# Reshaping a minibinder for a hemerythrin-like protein

Target, a hemerythrin-like domain-containing protein from the Parcubacteria group: MMFLEWNDIYSVNIKEIDSQHKNLFSLINKVQFSDKDKPNTKEEINKILDEMNDYAIYHFDTEEKYFKQFNYPKEEEHNGRHREYRDLVKKITEELNTKSIEENISEISNFLKKWWLGHIQNEDMQYSDFLNKNGLY

Starting binder, 65 residues in three helices: MTKLQRSMEEMKDVMREMAKGNPAAQHMFDQMMSGLDELKKEGKSDEDLAYTMLVLLLMFAPMFN

In silico complex, binder last:
């Protein structure tokens, strides 16, 4: 049973990026929701976090390639935000088994509040419209 | 409410705020909340739900960055 289903409302109108976003759904759906006897949720989460790290590197490299190719005006700002996110995932992966779940939650929540405010303050971070205008679909 | 339950509500609030004003993010948030409800009905513990929610929160950002 799938936890999340793709919907076309999620499309950014760039085929390669949409395909990679769909792969993210595959990662999420690996959480075993039907195994009621298995007490190994933490081990499953560790595996998913490792795959998320690999995915983030791959996906952000794709975006950064196009930002450079088309001279996206906010390339440096966006790449900086990619680095901050990758650093968070790496840190959480390293700390998952040594910190309490409440500590891990607090750290992630605090990071994402600040990270998201930075996104809003940089209101022109919608790169998909820019890339479409430059001919990438 | 327990400390863990308060922490889970905090994560939900962060995701809800990230989804404001974005219909695609709202749609995904609604799916995530529905999936978590299904896991709770299947007998997943609060700890299991919290770790699942943590992964969901981390994957939410690259979708809408």
């Amino acid at each position: 049973m799938m936890f999340l289903e793709w919907n076309d409302i999620y499309s950014v109108n760039i085929k390669e990026i949409d395909s990679q976003h769909k792969n993210l759904f595959s990662l999420i759906n690996k959480v075993q929701f039907s195994d009621k006897d298995k007490p190994n949720t933490k081990e499953e989460i560790n595996k998913i976090l490792d795959e998320m790290n690999d995915y983030a590197i791959y996906h952000f490299d794709t975006e950064e390639k196009y930002f450079k190719q088309f001279n996206y005006p906010k390339e440096e700002e966006h790449n900086g935000r990619h680095r901050e996110y990758r650093d968070l995932v790496k840190k959480i992966t390293e700390e998952l088994n040594t910190k309490s779940i409440e500590e891990n939650i607090s750290e992630i929540s605090n990071f994402l509040k600040k990270w998201w405010l930075g996104h809003i303050q940089n209101e022109d971070m919608q790169y998909s419209d820019f890339l479409n205008k430059n001919g990438l679909y | 409410m327990t400390k863990l339950q308060r922490s889970m509500e905090e994560m939900k609030d962060v995701m809800r705020e990230m989804a404001k004003g974005n219909p695609a993010a709202q749609h995904m948030f609604d799916q995530m909340m529905s999936g978590l409800d299904e896991l709770k009905k299947e007998g997943k513990s609060d700890e299991d739900l919290a770790y699942t929610m943590l992964v969901l929160l981390l994957m939410f950002a690259p979708m809408f960055n």

The site is largely helical and hydrophobic. The binder's first helix runs along target residues Ile101 to Trp116, and its second meets Phe3, Leu4 and Tyr10 near the target's N-terminus. The third lies among target Ile45, Met52, Tyr85 and Ile108, with its end near Leu24, Phe60 and several histidines.

Every structure and change in binding here is a prediction, not a measurement. Each trial mutates the best design so far, called the parent sequence.

## E17P and P23N

Is it correct to say that the variant with E17P and P23N outperforms the parent sequence? No, predicted binding is on par, and neither mutation is kept. Binder Glu17 only grazes target Trp116, and proline there makes no lasting contact. Position 23 brushes target Ile9 as either proline or asparagine. Both sit at the rim, where there is probably little to lose.

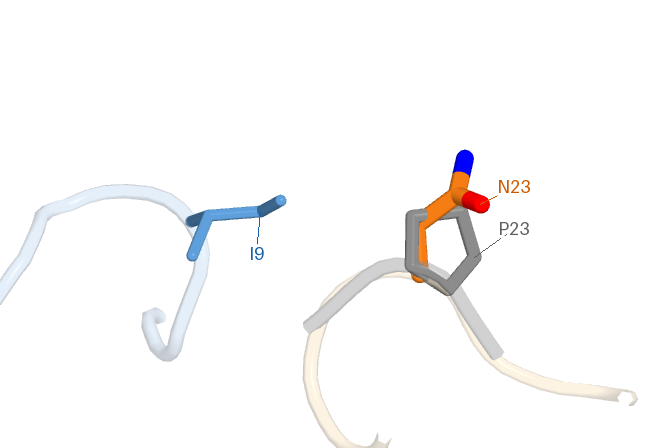
P23N beside target Ile9, with the old side chain gray, the new one orange and target residues blue. Dashes in these pictures mark polar contacts in a single prediction; the text follows the consensus of the predictions, so the two can differ.

## L54A and L58Y

If the parent sequence acquires L54A and L58Y, which way does binding move? Downward, by prediction, so both are dropped. In the third helix, alanine at 54 nearly loses the leucine's contact with target Ile108. Tyrosine at 58 keeps the backbone hydrogen bond to target Tyr85 but trades Leu88 and Ile108 for Leu49, Met52 and Val89. Thinner cover of Ile108 or a bulky polar ring in a greasy pocket could each be responsible.

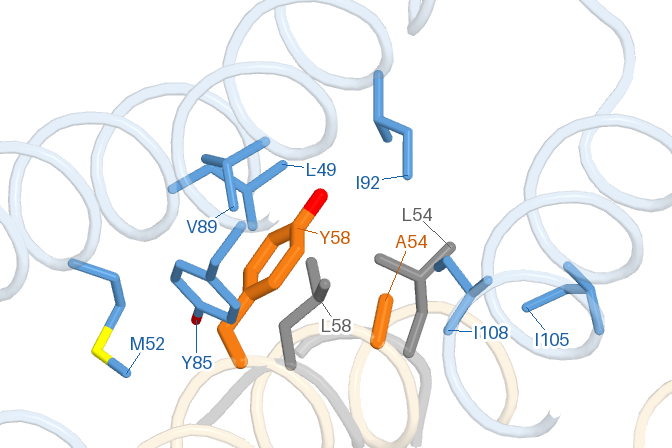
L58Y and L54A among target Leu49, Met52, Tyr85, Val89 and Ile108.

## A61M

With a budget only for variants that improve binding, does A61M qualify? It does not; predicted binding is flat, and alanine stays. Binder Ala61 touches target Tyr85 and Trp115, and methionine adds Leu88, Phe111 and Leu112. There is evidently room for a longer side chain, but more contact need not mean a better design.

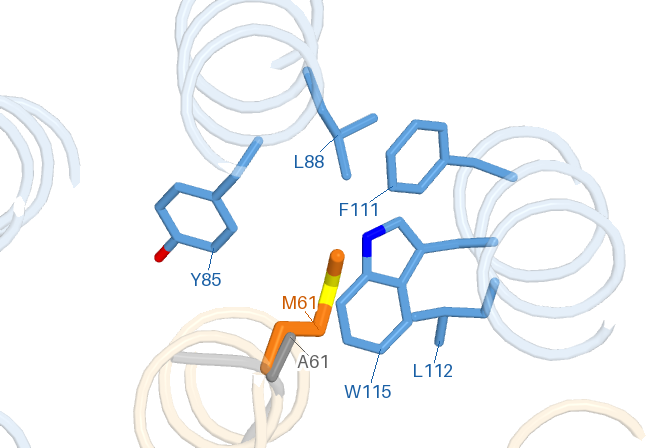
A61M with target Tyr85, Leu88, Phe111, Leu112 and Trp115.

## G35R and M63I

Can we say that G35R with M63I beats the parent sequence? Yes, it is predicted to bind better, and both mutations carry forward. In the second helix, Gly35 hardly reaches target Phe3, whereas arginine lies against it and hydrogen-bonds to its backbone. Isoleucine at 63 keeps the methionine's target partners, His21, Leu24 and Phe25. The arginine's new grip is the more visible change, but neither mutation is tested alone.

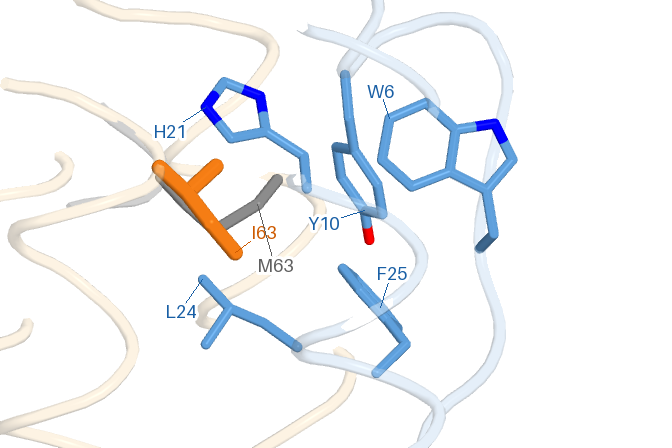
M63I with target His21, Leu24 and Phe25.

## P62W

Suppose the parent sequence gains P62W: where does binding go? Upward, the prediction says, and tryptophan is adopted. Near the end of the third helix, Pro62 touches target Phe60 and Tyr85. Tryptophan gives up Tyr85, reaches Leu24, Met52, Tyr55, Ala56, His59 and Phe60, and hydrogen-bonds to His59. It probably fills a pocket that proline leaves open, while restoring a backbone NH to the helix.

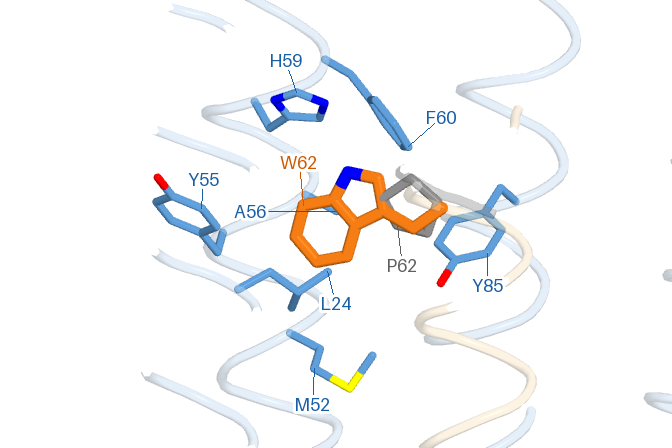
P62W among target Leu24, Met52, Tyr55, Ala56, His59, Phe60 and Tyr85.

## E10M and A24L

If we can pay only for better binding, do E10M and A24L make the cut? They do not; predicted binding falls sharply, and both are discarded. Binder Glu10 skims target Ser106 and Ser109, while methionine settles against Ser109. Binder Ala24 nestles against target Ile9 and Tyr10, but leucine retains only Ile9. A larger side chain may crowd the second helix there, though the methionine could share the blame.

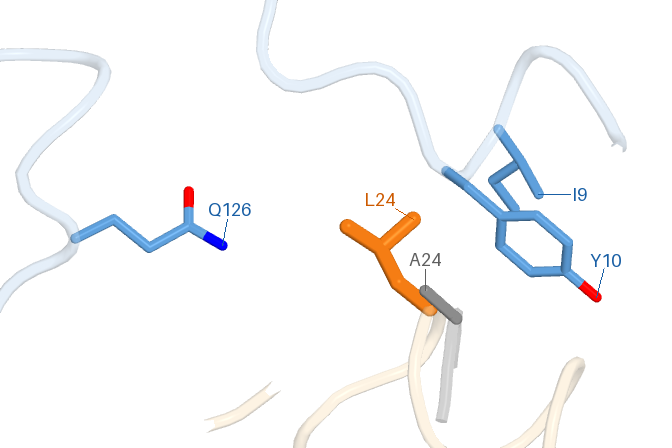
A24L near target Ile9, Tyr10 and Gln126.

## K44V and A61P

Is it true that K44V with A61P outperforms the parent sequence? No, it is predicted to do far worse, and neither is retained. From a binder loop, Lys44 hydrogen-bonds to the target backbone at Phe33, Asp35 and Lys38; valine has no side-chain donor and loses touch. Proline at 61 keeps target Tyr85 and Trp115 and adds Leu112, but may strain the helix. Either change could account for the drop.

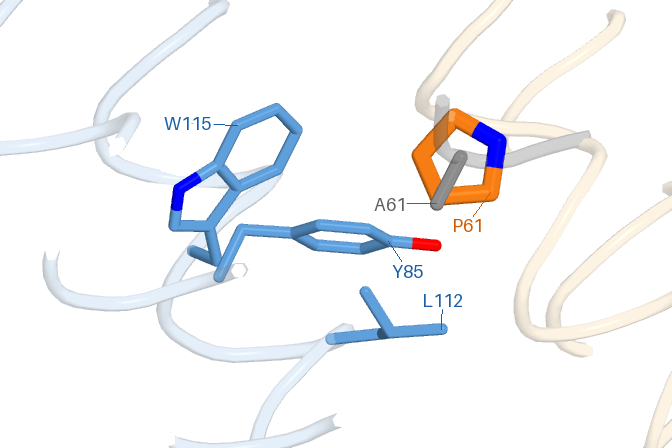
A61P with target Tyr85, Leu112 and Trp115.

## N65Q

Were the parent sequence to take on N65Q, which way would binding shift? Probably nowhere; the prediction stays flat, so asparagine remains. The binder's terminal Asn65 hydrogen-bonds to target His78 and, through its backbone, His119. Glutamine bonds to His82 instead and adds Phe60, while both touch Trp115. The longer amide seems simply to exchange partners.

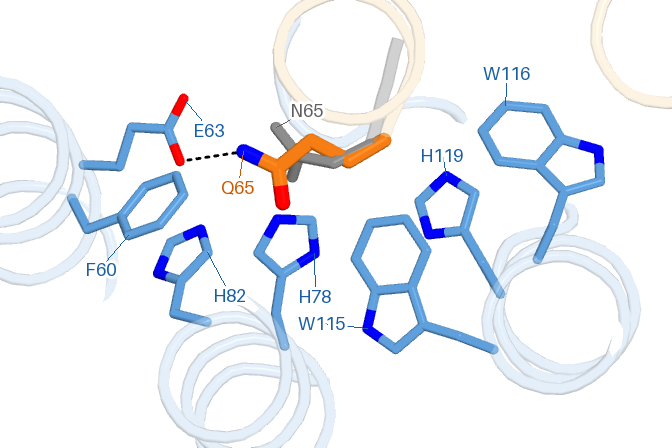
N65Q among target Phe60, His78, His82, Trp115 and His119.

## H27W

Does H27W earn a place in a budget reserved for improvements? No, predicted binding drops steeply, and histidine stays. On the second helix, His27 contacts target Asn7, Ile9 and Tyr10 and hydrogen-bonds to Tyr10. Tryptophan still meets Ile9 and Tyr10 but loses Asn7 and the hydrogen bond. This spot appears to value a compact, well-aimed polar ring over extra surface.

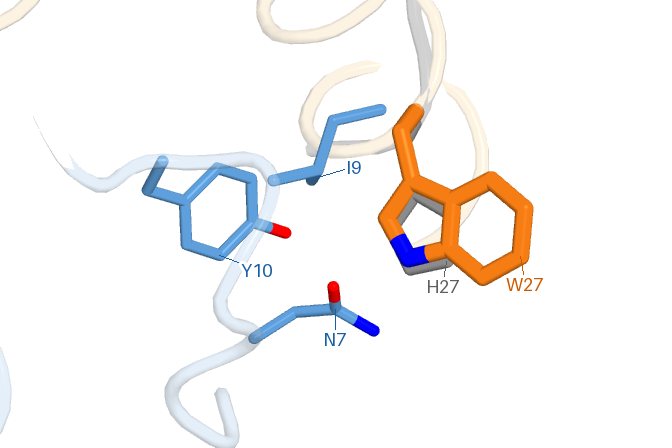
H27W with target Asn7, Ile9 and Tyr10.

## W62M

Would it be accurate to say that W62M improves on the parent sequence? It would; predicted binding rises, and methionine carries forward. It keeps the tryptophan's contacts with target Leu24, Ala56, His59 and Phe60 and recovers Tyr85, while giving up Met52, Tyr55 and the hydrogen bond to His59. That bond is apparently dispensable. Both residues reach further than proline, and the flexible one may fit the pocket more comfortably.

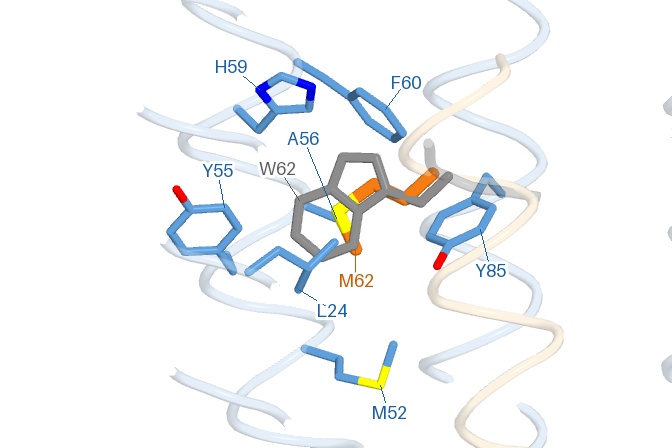
W62M among target Leu24, Met52, Tyr55, Ala56, His59, Phe60 and Tyr85.

## D48L and L58V

Imagine adding D48L and L58V: which direction does binding take? Down, as modelled, so the parent sequence stands. Early in the third helix, Asp48 touches target Pro39 and hydrogen-bonds with Asn40, and leucine loses both. Valine at 58 meets only target Leu49, surrendering Met52, Val89 and Tyr85 with its backbone hydrogen bond. A polar anchor and a hydrophobic one weaken together, so their costs cannot be separated.

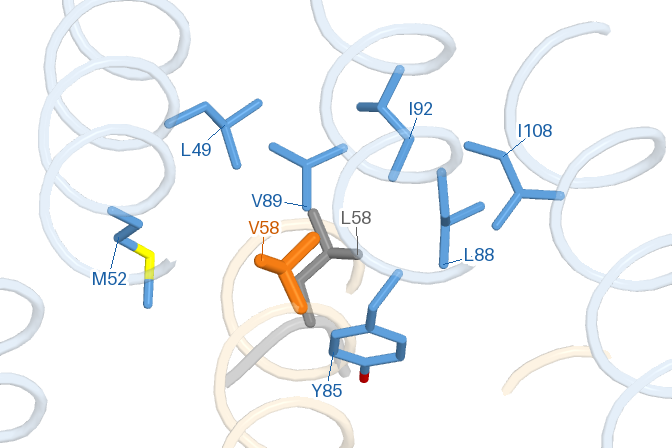
L58V among target Leu49, Met52, Tyr85 and Val89.

## L58D

If only gains in binding get funded, does L58D qualify? It does not; it is predicted to be far worse and is set aside. The binder adopts a different pose, in which Asp58 forms a salt bridge with target Lys113 in place of the leucine's contacts with Met52, Tyr85 and Val89. Burying a charge in that pocket is presumably too costly. The tyrosine and valine variants also point toward leucine, though each carries a second mutation.

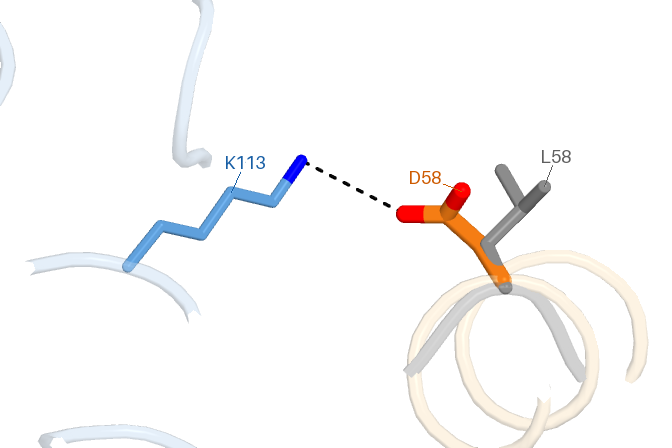
L58D with target Lys113, the old binder laid onto the new pose.

## M28S

Is it fair to claim that M28S outperforms the parent sequence? No, predicted binding is much poorer, and methionine is kept. Binder Met28 spans target Tyr10 and Phe25, whereas the short, polar serine touches only Tyr10. Neighbouring binder His27 also loses its hydrogen bond to Tyr10 and its contact with target Asn7. Methionine thus seems both to cover the aromatic rings and to steady the second helix.

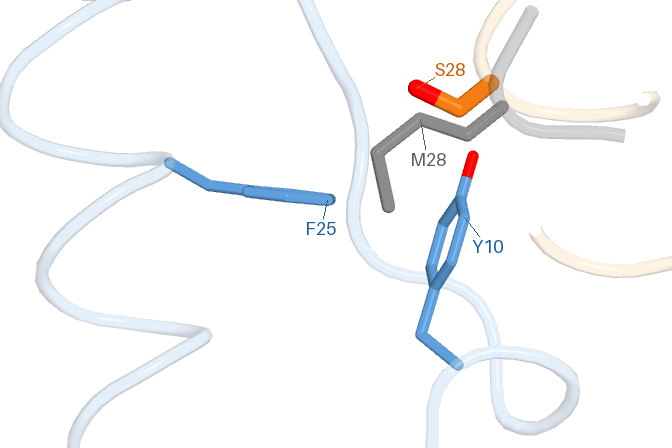
M28S with target Tyr10 and Phe25.

## L4F

What happens to binding if the parent sequence picks up L4F? Little is predicted to change, so leucine remains. At the start of the first helix, binder Leu4 rests on target Ile101 and Glu102, and phenylalanine keeps only Ile101. Either hydrophobic side chain seems adequate at this edge.

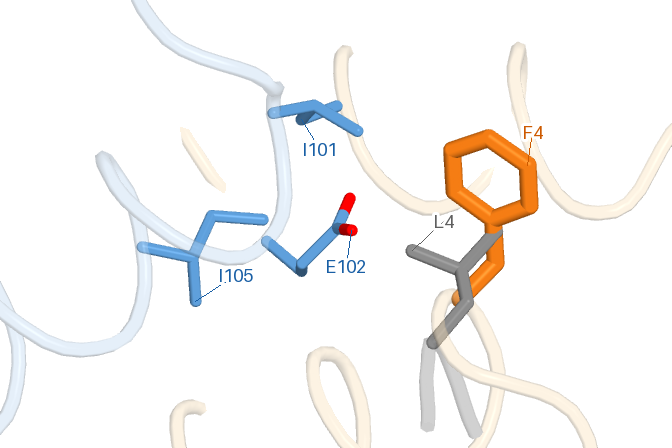
L4F near target Ile101, Glu102 and Ile105.

## L57F

Is L57F worth buying when only improvements count? No, predicted binding is level, and the mutation is not kept. Binder Leu57 touches target Leu112, and phenylalanine adds Ile108. Meanwhile binder Val14 loses target Ser109 and Leu112, so the gain on the third helix may be offset on the first.

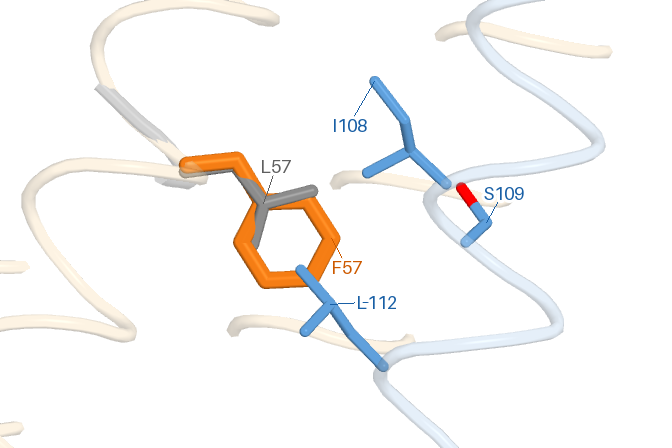
L57F with target Ile108, Ser109 and Leu112.

## K44H

Is it correct that K44H surpasses the parent sequence? No, the two are predicted to be on par, and lysine stays. Histidine hydrogen-bonds to the target backbone at Phe33, Ser34 and Lys36, where lysine uses Phe33, Asp35 and Lys38. Unlike valine, both can donate hydrogen bonds to this loop, which suggests that a donor matters more than its exact shape.

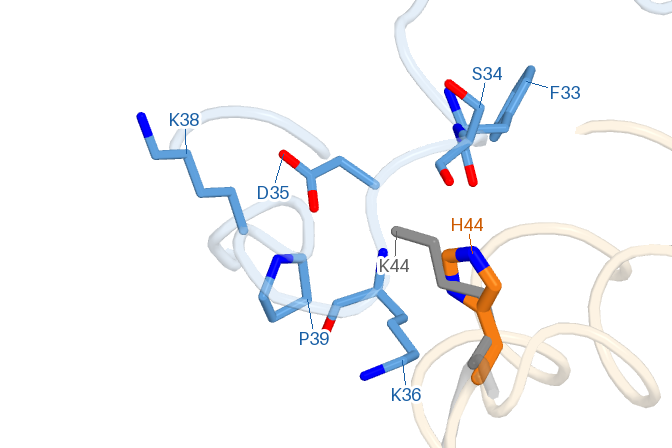
K44H beside the target loop from Phe33 to Pro39.

## L54M

If L54M enters the parent sequence, does binding rise or fall? Most likely neither; the prediction is flat, and leucine is retained. Both side chains lie against target Ile108. Methionine preserves the contact that alanine nearly loses, consistent with position 54 suiting a medium-sized hydrophobic residue.

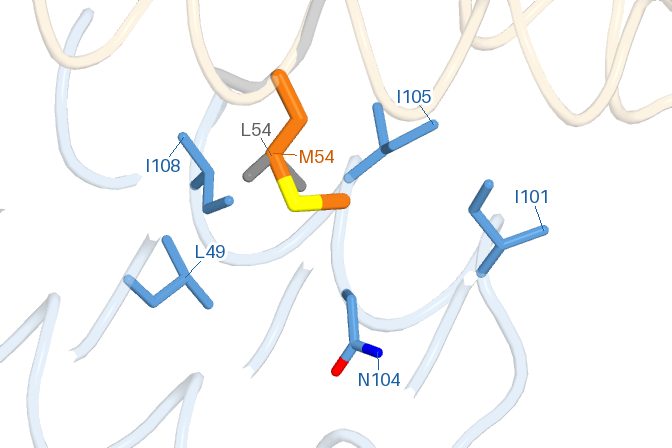
L54M among target Leu49, Ile101, Ile105 and Ile108.

## M11L and Y51L

On a budget limited to improvements, do M11L and Y51L qualify? They do not; predicted binding holds steady, and neither is adopted. Leucine at binder position 11 keeps target Ile105 and adds Ser109. At 51, leucine keeps the tyrosine's contacts with target Ile45 and Ile101 but loses Lys42. Both positions still cover their hydrophobic partners, which may be enough.

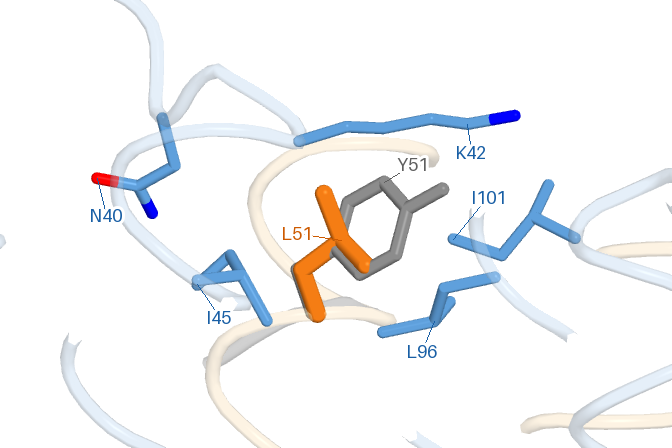
Y51L among target Lys42, Ile45 and Ile101.

## What the target wants

The best design carries G35R, M63I and methionine in place of Pro62. It is predicted to bind far better than the starting binder, with a confidently modelled interface.

Its sequence: MTKLQRSMEEMKDVMREMAKGNPAAQHMFDQMMSRLDELKKEGKSDEDLAYTMLVLLLMFAMIFN

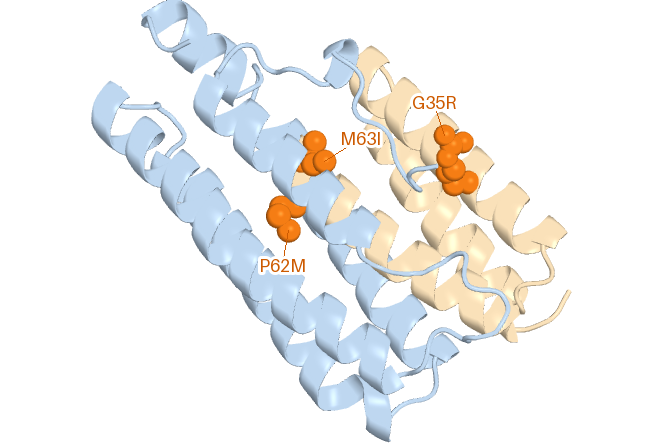
The whole final complex, with the target pale blue, the binder pale orange and side chains that differ from the start as orange spheres.

The predictions favor a hydrophobic third helix, with leucine at 58 against target Met52, Tyr85 and Val89, and methionine at 62 reaching Leu24, Ala56 and Phe60. On the second helix, they favor Met28 across target Tyr10 and Phe25, and His27 hydrogen-bonded to Tyr10. Binder Arg35 and Ile63 are supported as a pair.

Evidence from paired mutations also leans toward a small residue at binder position 24, a hydrogen-bond donor at 44 and aspartate at 48. Positions 4, 11, 51, 54, 57 and 61 accept other hydrophobic side chains without predicted gain, and 65 accepts either amide.

The clearest things to avoid are a negative charge at 58, a small polar residue at 28 and a bulky ring that breaks the hydrogen bond at 27; proline at 61 is also suspect. Overall, the predictions favor side chains that fit their pockets and preserve the polar anchors over those that merely add contact.